# Reading a Dehydrogenase Surface Through a Nanobody's Side Chains

Let me begin with one arginine. It sits on a helix of the target, crowded by acidic neighbours, so a binder landing there meets both signs of charge within a few residues. The target is a short chain dehydrogenase from Paenibacillus, possibly one domain of it, and the binder is a nanobody that reaches it mostly through three loops, CDR1 to CDR3. Both chains are numbered sequentially.

Target: MVYNAAHIAPGDPLSLTEQQLIEDFKVNTVGALTSAQQVIPDMVERKQGTLFFTGGGIALTPNPLYTSLSIGKAGIRSLALSMAETLAPYGIYVGQVLIADHVQQGTYYDPDRIADVYWKLYNEKNPAEYLFKE

Starting nanobody: QVQLQESGGGLVQAGGSLRLSCAVSGSISSFNFLDWYRQAPGKQRELVASLFSGGRTNYADSVKGRFTITRDNAKNTVYLQMNSLKPEDTAVYYCHASRDVPRGIYYLKNYWGQGTQVTVSS

Co-folded model of the target and the binder:
């Protein structure tokens, strides 16, 4: 499973509303939890599987102009690390690719280059966190 | 430590060919990505071709079918064969390589060459 959904909206912490933060968090973090919970029982039974979460460099270095996204990516990072530790005894690999800028064809952050990293991690079953940054 | 040096740039007529070379001062088999980028004056740098470990290649749409990225591990050299050149291909071409640093959070360490000018006249 790869969870790659995000709601990306600008907003500083002084203007961010409670409602906007809650709605963004549903996509940016809660969706990762609920999606993983749908596939984990089968992976635990088989004692094998791979879970990937797309994080962001913004989880490590928050951007005030994208406060809601910064919070969501910090949340997904915490979730991915907790799942990695919890699921390791079942032989399940949990990985996170933290992307440090927006994904865009024809740049360093080309989606085909990021996909190559996911394929490599899928085969190597390591590490828990991988920073994709120029 | 690792140094990348481009060569093979120059002036060529439209429809012509050039082969760029990038000499790497270390073993190129250790890199996850071996790439070529280009930048024309006043424009953003763009990815031209990418060679991933395991042999997978990716090309910009504007160069597909005309450009080919290859490597020679024995010579620690990356090549860009450029055929059917157009005036729009005029740019400084940069060699790039990256590899994993397996320490804490894994990250890509990036290495850039100084660039070589390619000029395609009409």
């Amino acid at each position: 499973m790869v969870y790659n959904a995000a709601h990306i909206a600008p907003g500083d912490p002084l203007s961010l509303t409670e409602q906007q933060l809650i709605e963004d968090f549903k996509v940016n973090t809660v969706g990762a939890l609920t999606s993983a919970q749908q596939v984990i029982p089968d992976m635990v039974e088989r004692k094998q599987g791979t879970l990937f979460f797309t994080g962001g460099g913004i989880a490590l270095t928050p951007n005030p102009l994208y406060t809601s996204l910064s919070i969501g990516k910090a949340g997904i990072r915490s979730l991915a690390l907790s799942m990695a530790e919890t699921l390791a005894p079942y032989g399940i690999y949990v990985g996170q690719v933290l992307i440090a800028d927006h994904v865009q064809q024809g740049t360093y952050y080309d989606p085909d280059r990021i996909a190559d990293v996911y394929w490599k991690l899928y085969n190597e079953k390591n590490p828990a966190e991988y920073l994709f940054k120029e | 430590q690792v140094q990348l040096q481009e060569s093979g740039g120059g002036l060529v007529q439209a429809g012509g060919s050039l082969r760029l070379s990038c000499a790497v001062s270390g073993s190129i088999s250790s890199f996850n990505f071996l790439d070529w980028y280009r930048q024309a004056p006043g424009k953003q740098r763009e990815l031209v071709a990418s060679l991933f470990s395991g042999g997978r290649t990716n090309y910009a749409d504007s160069v597909k079918g005309r450009f080919t990225i290859t490597r020679d591990n024995a010579k620690n050299t990356v090549y860009l064969q450029m055929n059917s050149l157009k005036p729009e291909d005029t740019a400084v071409y940069y060699c790039h390589a990256s590899r994993d640093v397996p320490r804490g959070i894994y990250y890509l360490k990036n290495y850039w060459g100084q660039g070589t000018q390619v000029t395609v006249s009409s």

That arginine is the target's R113, and its acidic neighbours are D110, D112 and D116. In the starting design, the binder's D35 formed a salt bridge with R113 and its R56 formed one with D116. Further along, CDR3 lay against the target strand from E129 to F132. Everything here, structures and outcomes alike, was computed rather than measured, so take every effect on binding as a prediction.

## N32D, N58S and N110H

The first mutant changed one residue in each loop. N32 in CDR1 packed on the target's K120. N58 in CDR2 packed on D112 and hydrogen-bonded to D116. N110 in CDR3 hydrogen-bonded to Y108 and to the backbone of K133, and packed on Y108 and E134.

Should the binder carry these three changes, its affinity for the target was predicted to fall, and by a lot. The current lead stayed the starting design. D32 still packed on K120, and H110 kept its hold on the K133 backbone but lost the bond to Y108. S58 lost steady contact altogether, perhaps because serine was too short to reach the acids.

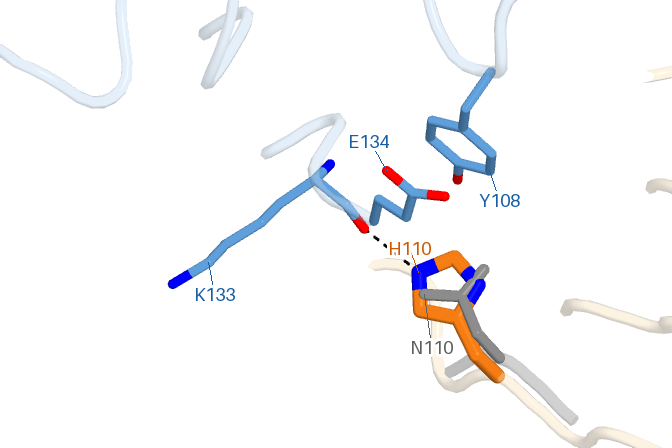
Close-up of N110H, with the old side chain in gray, the new one in orange and the target's Y108, K133 and E134 in blue. Each close-up shows one of several predicted models, with close polar atoms joined by dashes; some don't hold up in repeat predictions, and the text doesn't count them.

## R56Y, D100N and I105N

Here the binder's R56 gave up its salt bridge partner, D116. D100 in CDR3 had a salt bridge with K120 and a hydrogen bond to Y130, though it also sat near the like-charged E124. I105 packed on L60, E129 and L131.

The flag on this mutant's predicted affinity read down, and steeply. The lead did not move. The model settled on no reliable pose, so the new contacts can't be read. A fair inference is that two charged pairings were lost at once.

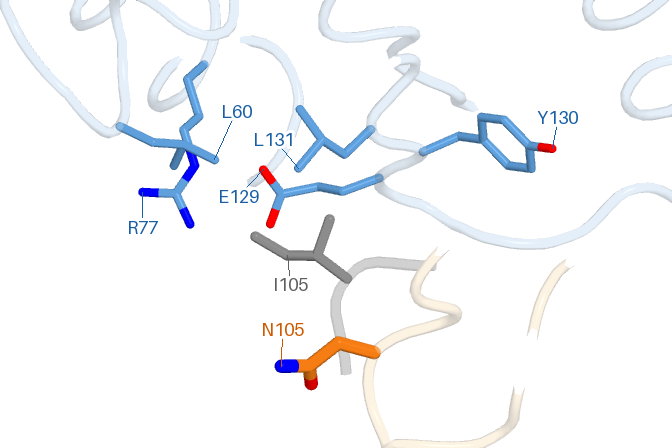
I105N laid onto the earlier design's pose, near the target's L60, E129, Y130 and L131.

## F33G, R56Q and Y106F

F33 in CDR1 packed on R113, D116, V117 and F132. R56 again faced D116. Y106 in CDR3 hydrogen-bonded to N126, packed on P127 and Y130, and paired backbone to backbone with E129 and L131.

What happened to predicted binding with this trio was a large drop, and the current lead held. Again the modelled placement was too uncertain to interpret. F33G removed a whole aromatic ring, which probably cost nonpolar packing.

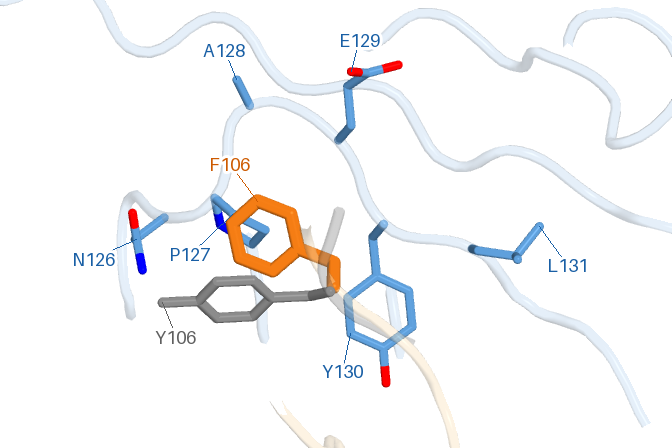
Y106F laid onto the earlier design's pose, near the target's N126, P127, E129 and Y130.

## F52S, R56S and N58D

This mutant stayed within CDR2. F52 packed on D116 and K120, R56 bridged to D116, and N58 touched D112 and D116.

Next to the current lead, it was predicted to bind far worse, so the lead stood. S52 kept only D116, and S56 merely grazed it. D58 still packed on D112, but now sat close to both D110 and D112. Negative charge beside negative charge likely hurt.

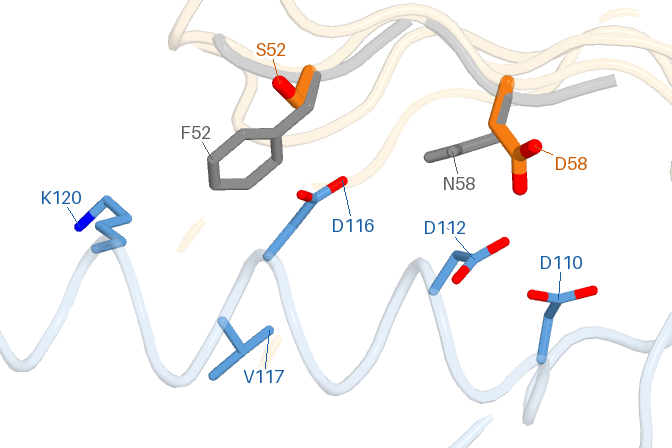
Close-up of N58D and F52S, with the target's D110, D112, D116 and K120.

## S50Q, F52I and N110W

S50 in CDR2 packed on R113. F52 lay on D116 and K120, and N110 held Y108 and the K133 backbone.

Should the binder carry S50Q, F52I and N110W, its predicted affinity would fall sharply. The lead was unchanged. No dependable pose emerged. Tryptophan is much bulkier than asparagine and lacks its amide, so N110W may have been a poor fit, but the other two changes can't be excluded.

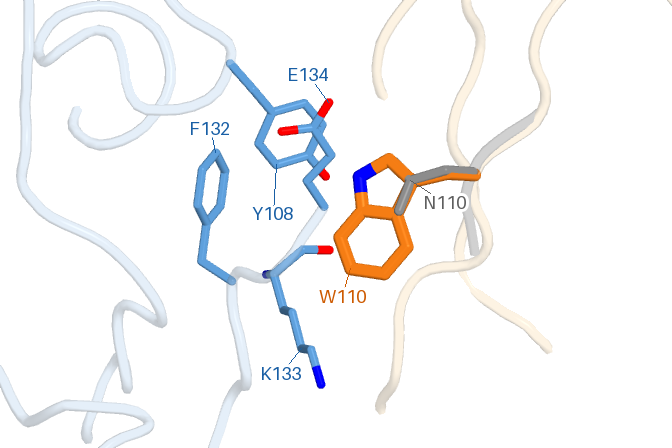
N110W laid onto the earlier design's pose, near the target's Y108, F132, K133 and E134.

## F52L, R56P and I105E

F52 and R56 were changed once more, the first away from its packing on D116 and K120, the second away from its bridge to D116. I105, which packed on L60, E129 and L131, became a glutamate.

The affinity flag came back down, a large predicted loss, and the same lead carried on. The model was not sure enough of its pose to name contacts. I105E would have put an acid near the target's own E129 and among nonpolar side chains, a plausible source of trouble.

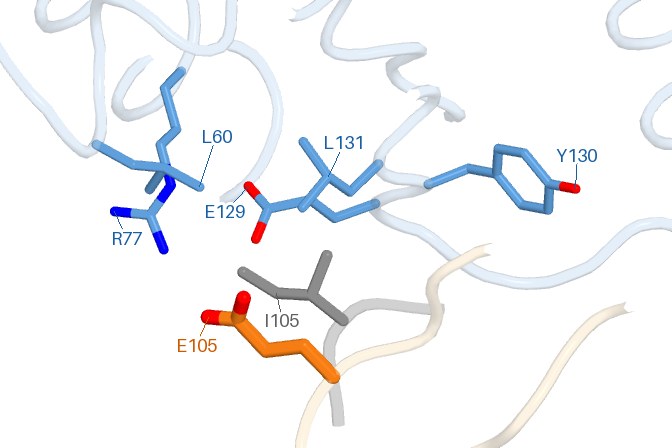
Close-up of I105E, with the target's L60, E129, Y130 and L131.

## F52Y, S98A and R99E

F52 still packed on D116 and K120. In CDR3, S98 only brushed R113, and R99 had no steady contact.

What happened to predicted binding with this mutant was that it went up. All three changes were carried forward into a new current lead. Y52 hydrogen-bonded to D112 and packed on D112, R113 and D116, while N58 gained a hydrogen bond to D112. A98 and E99 touched nothing steadily. Tyrosine's hydroxyl probably suited this acidic patch, though the trio was never split to prove it.

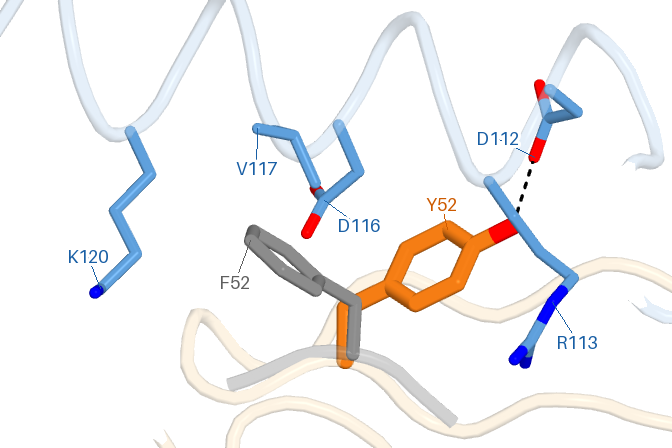
Close-up of F52Y, with the target's D112, R113, D116 and K120.

## F33Y, Y52R and N58R

In the new lead, F33 packed on R113, V117 and F132, while Y52 and N58 both hydrogen-bonded to D112.

Next to the current lead, this mutant was predicted to bind far worse, and it was set aside. Yet R52 formed salt bridges with D112 and D116, and R58 formed one with D112. Y33 kept only R113, and R56 lost its own bridge to D112. Perhaps too many positive charges now shared the same acids, with R52 also close to R113.

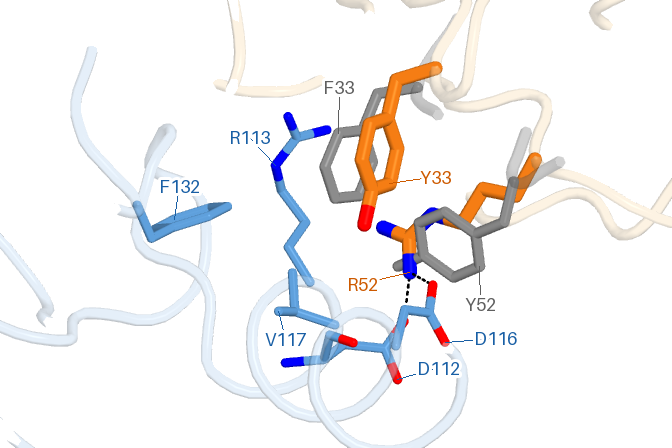
Close-up of Y52R and F33Y, with the target's D112, R113, D116 and F132.

## D100R, L108V and N110G

All three changes fell in CDR3. D100 held K120 and Y130, L108 packed on Y130 and F132, and N110 held Y108 and the K133 backbone.

Should the binder carry them, its affinity was predicted to fall heavily, so the lead stayed. The contacts could not be read with confidence. D100R set a positive charge where K120 had met a negative one, which is the likeliest objection.

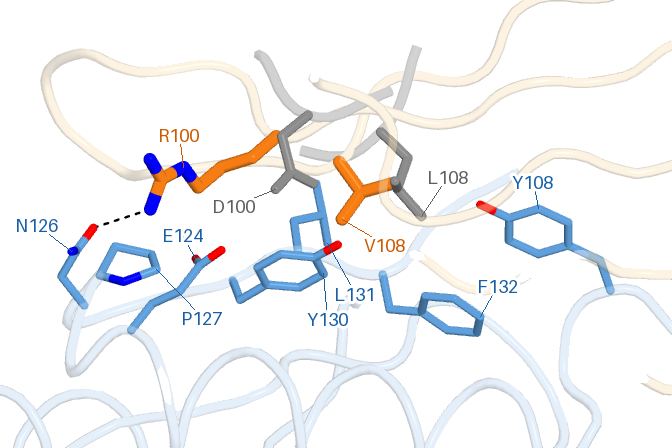
Close-up of L108V and D100R, with the target's K133-side neighbours omitted and Y108, E124, Y130 and F132 drawn.

## Y52F, Y107R and N110H

Y52 went back to phenylalanine, away from its hydrogen bond to D112. Y107 packed on L131, and N110 held Y108 and the K133 backbone.

The predicted affinity flag was down, again by a wide margin, and the lead was kept. F52 still packed on D112, R113 and D116, and R107 still packed on L131. What went missing were the hydrogen bonds from Y52 to D112 and from N110 to Y108, plus L47's backbone bond with G106. Lost polar contacts may explain the drop.

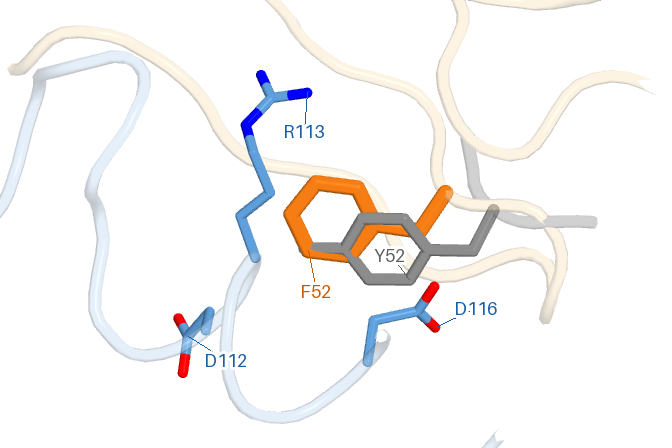
Close-up of Y52F, with the target's D112, R113 and D116.

## Y52Q, R56D and D100M

Y52 held D112, R56 bridged to both D112 and D116, and D100 bridged to K120.

What happened to predicted binding with these changes was a steep decline, leaving the lead in place. The modelled pose was not trustworthy. R56D would have faced two target acids with a third, so repulsion is a reasonable guess.

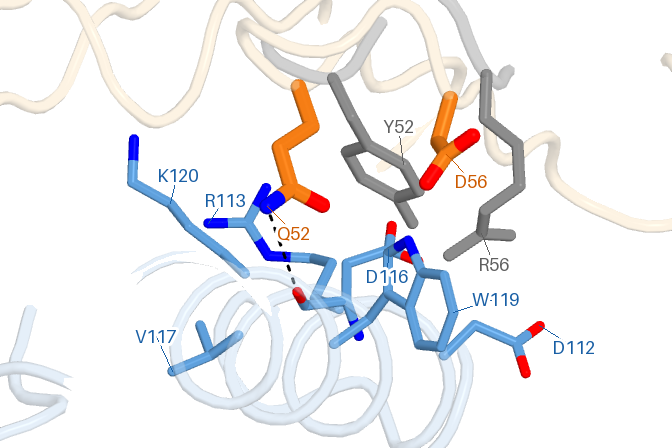
Close-up of Y52Q and R56D, with the target's D112, R113, D116 and W119.

## P102K, R103T and G104T

These neighbours in CDR3 had no steady contact with the target.

Next to the current lead, this mutant was predicted to bind better, and it became the new lead with all three changes. K102 and T103 still touched nothing steadily, and T104 only skimmed E129. The contacts don't explain the gain.

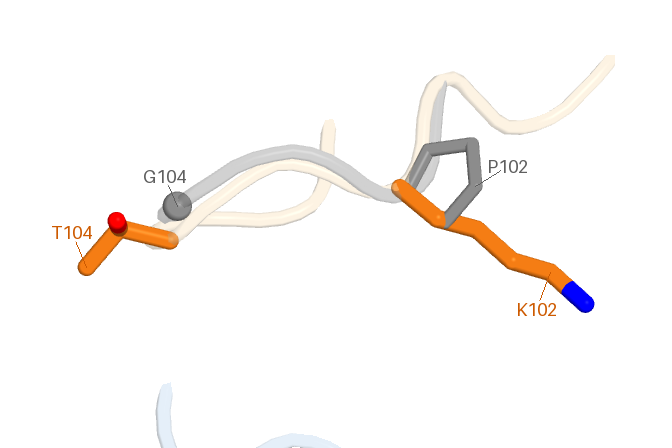
Close-up of G104T and P102K, with no target residue close enough to be drawn.

## S50V, Y52N and D100N

S50 now barely met R113. Y52 held D112, R113 and D116, and D100 held K120 and Y130.

Should the binder carry this trio, its predicted affinity would fall far, so the lead survived. V50 did pack on R113, and N52 hydrogen-bonded to D116, but the contacts with D112 were gone. N100 kept Y130 and lost the salt bridge to K120, as expected for a side chain without charge.

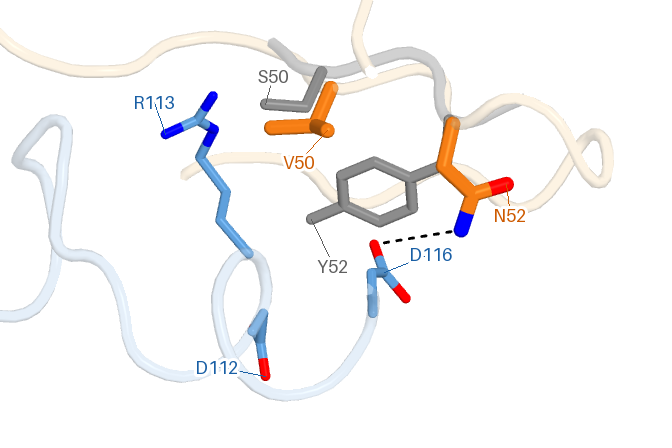
Close-up of Y52N and S50V, with the target's D112, R113 and D116.

## D35N, Y106R and N110V

D35 in CDR1 bridged to R113, Y106 held N126, P127 and Y130, and N110 held Y108 and the K133 backbone.

The affinity flag was down, a large predicted loss, and the lead remained. The pose was too doubtful to describe. D35N gave up the charge that answered R113, which may well have mattered.

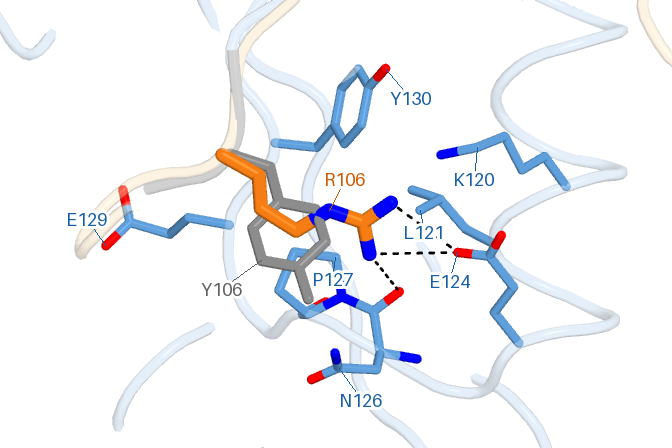
Close-up of Y106R, with the target's E124, N126, P127 and Y130.

## R56A, D100I and L108Y

R56 bridged to D112 and D116, D100 bridged to K120, and L108 packed on Y130 and F132.

What happened to predicted binding was another big fall, with no change of lead. No contacts could be assigned reliably. Two charged side chains had become nonpolar ones, probably leaving target charges unanswered.

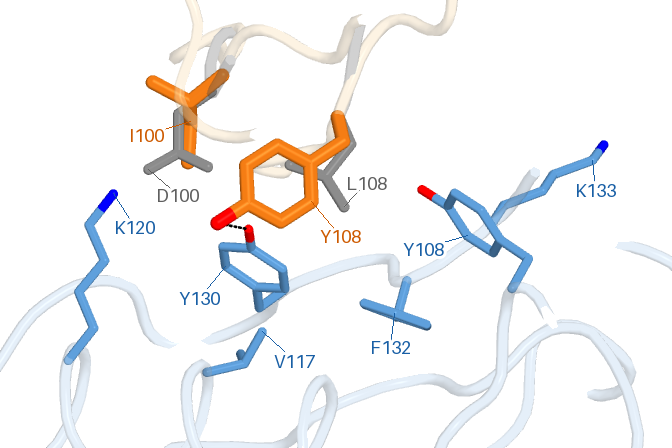
Close-up of L108Y and D100I, with the target's K120, Y130, F132 and K133.

## Y52F, R56Y and L108D

Y52 held D112, R56 bridged to D112 and D116, and L108 packed on Y130 and F132.

Next to the current lead, this mutant was predicted to bind much worse, and the lead was retained. F52 packed on D116 and K120, Y56 moved to W119, and D108 hydrogen-bonded to Y130 but lost its packing there and on F132. Some new hydrogen bonds formed elsewhere, evidently without making up for the lost salt bridges and nonpolar packing.

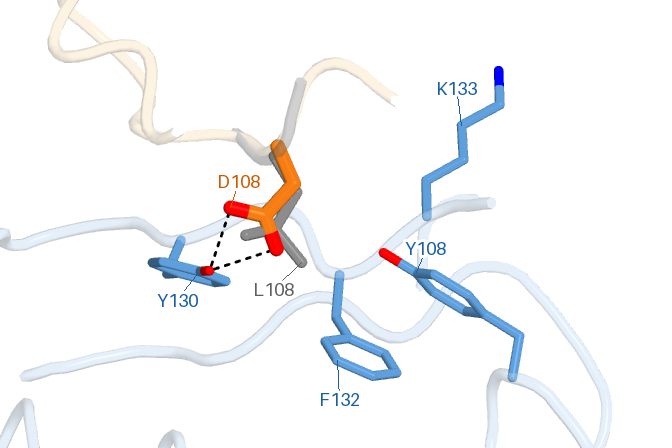
Close-up of L108D, with the target's Y108, Y130, F132 and K133.

## The design that came through

The best design was therefore the lead carrying F52Y, S98A, R99E, P102K, R103T and G104T. It was predicted to bind far better than the start.

Final nanobody: QVQLQESGGGLVQAGGSLRLSCAVSGSISSFNFLDWYRQAPGKQRELVASLYSGGRTNYADSVKGRFTITRDNAKNTVYLQMNSLKPEDTAVYYCHAAEDVKTTIYYLKNYWGQGTQVTVSS

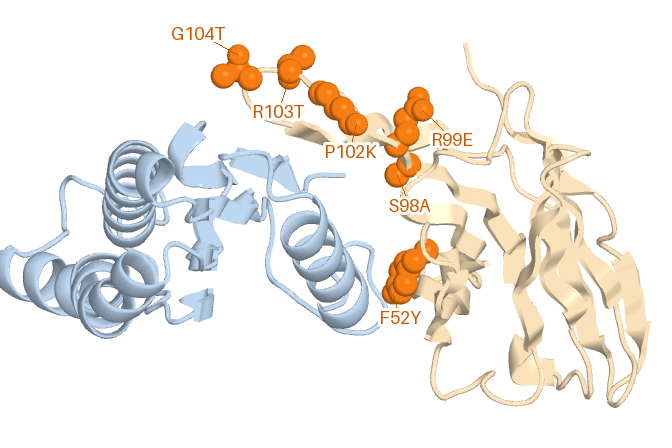
The whole final complex, with the target in pale blue, the binder in pale orange and the side chains that differ from the start as orange spheres.

## What this target wants from a binder

The changes always came in threes, so what follows is what the predictions favor, not proof for any single position.

At the acidic helix, they favor a positive charge at binder position 56, facing D112 and D116; every replacement there came in a losing mutant. They favor tyrosine at 52 and asparagine at 58, both hydrogen-bonded to D112. More arginines are not automatically better, and an acid at 56 or 58 looks unwise. For the target's basic residues, they favor keeping aspartate at 35 for R113 and at 100 for K120.

Along the strand, they favor nonpolar side chains: isoleucine at 105 and leucine at 108, with phenylalanine at 33 reaching F132 from CDR1. Avoid charge at 105 and 108. Keep tyrosine at 106 for N126, P127 and Y130, and asparagine at 110 for Y108 and the K133 backbone.

Finally, positions 98, 99 and 102 to 104 seem open to change. Both predicted gains included changes there, and for the second the contacts offer no reason, so that lesson should be held loosely.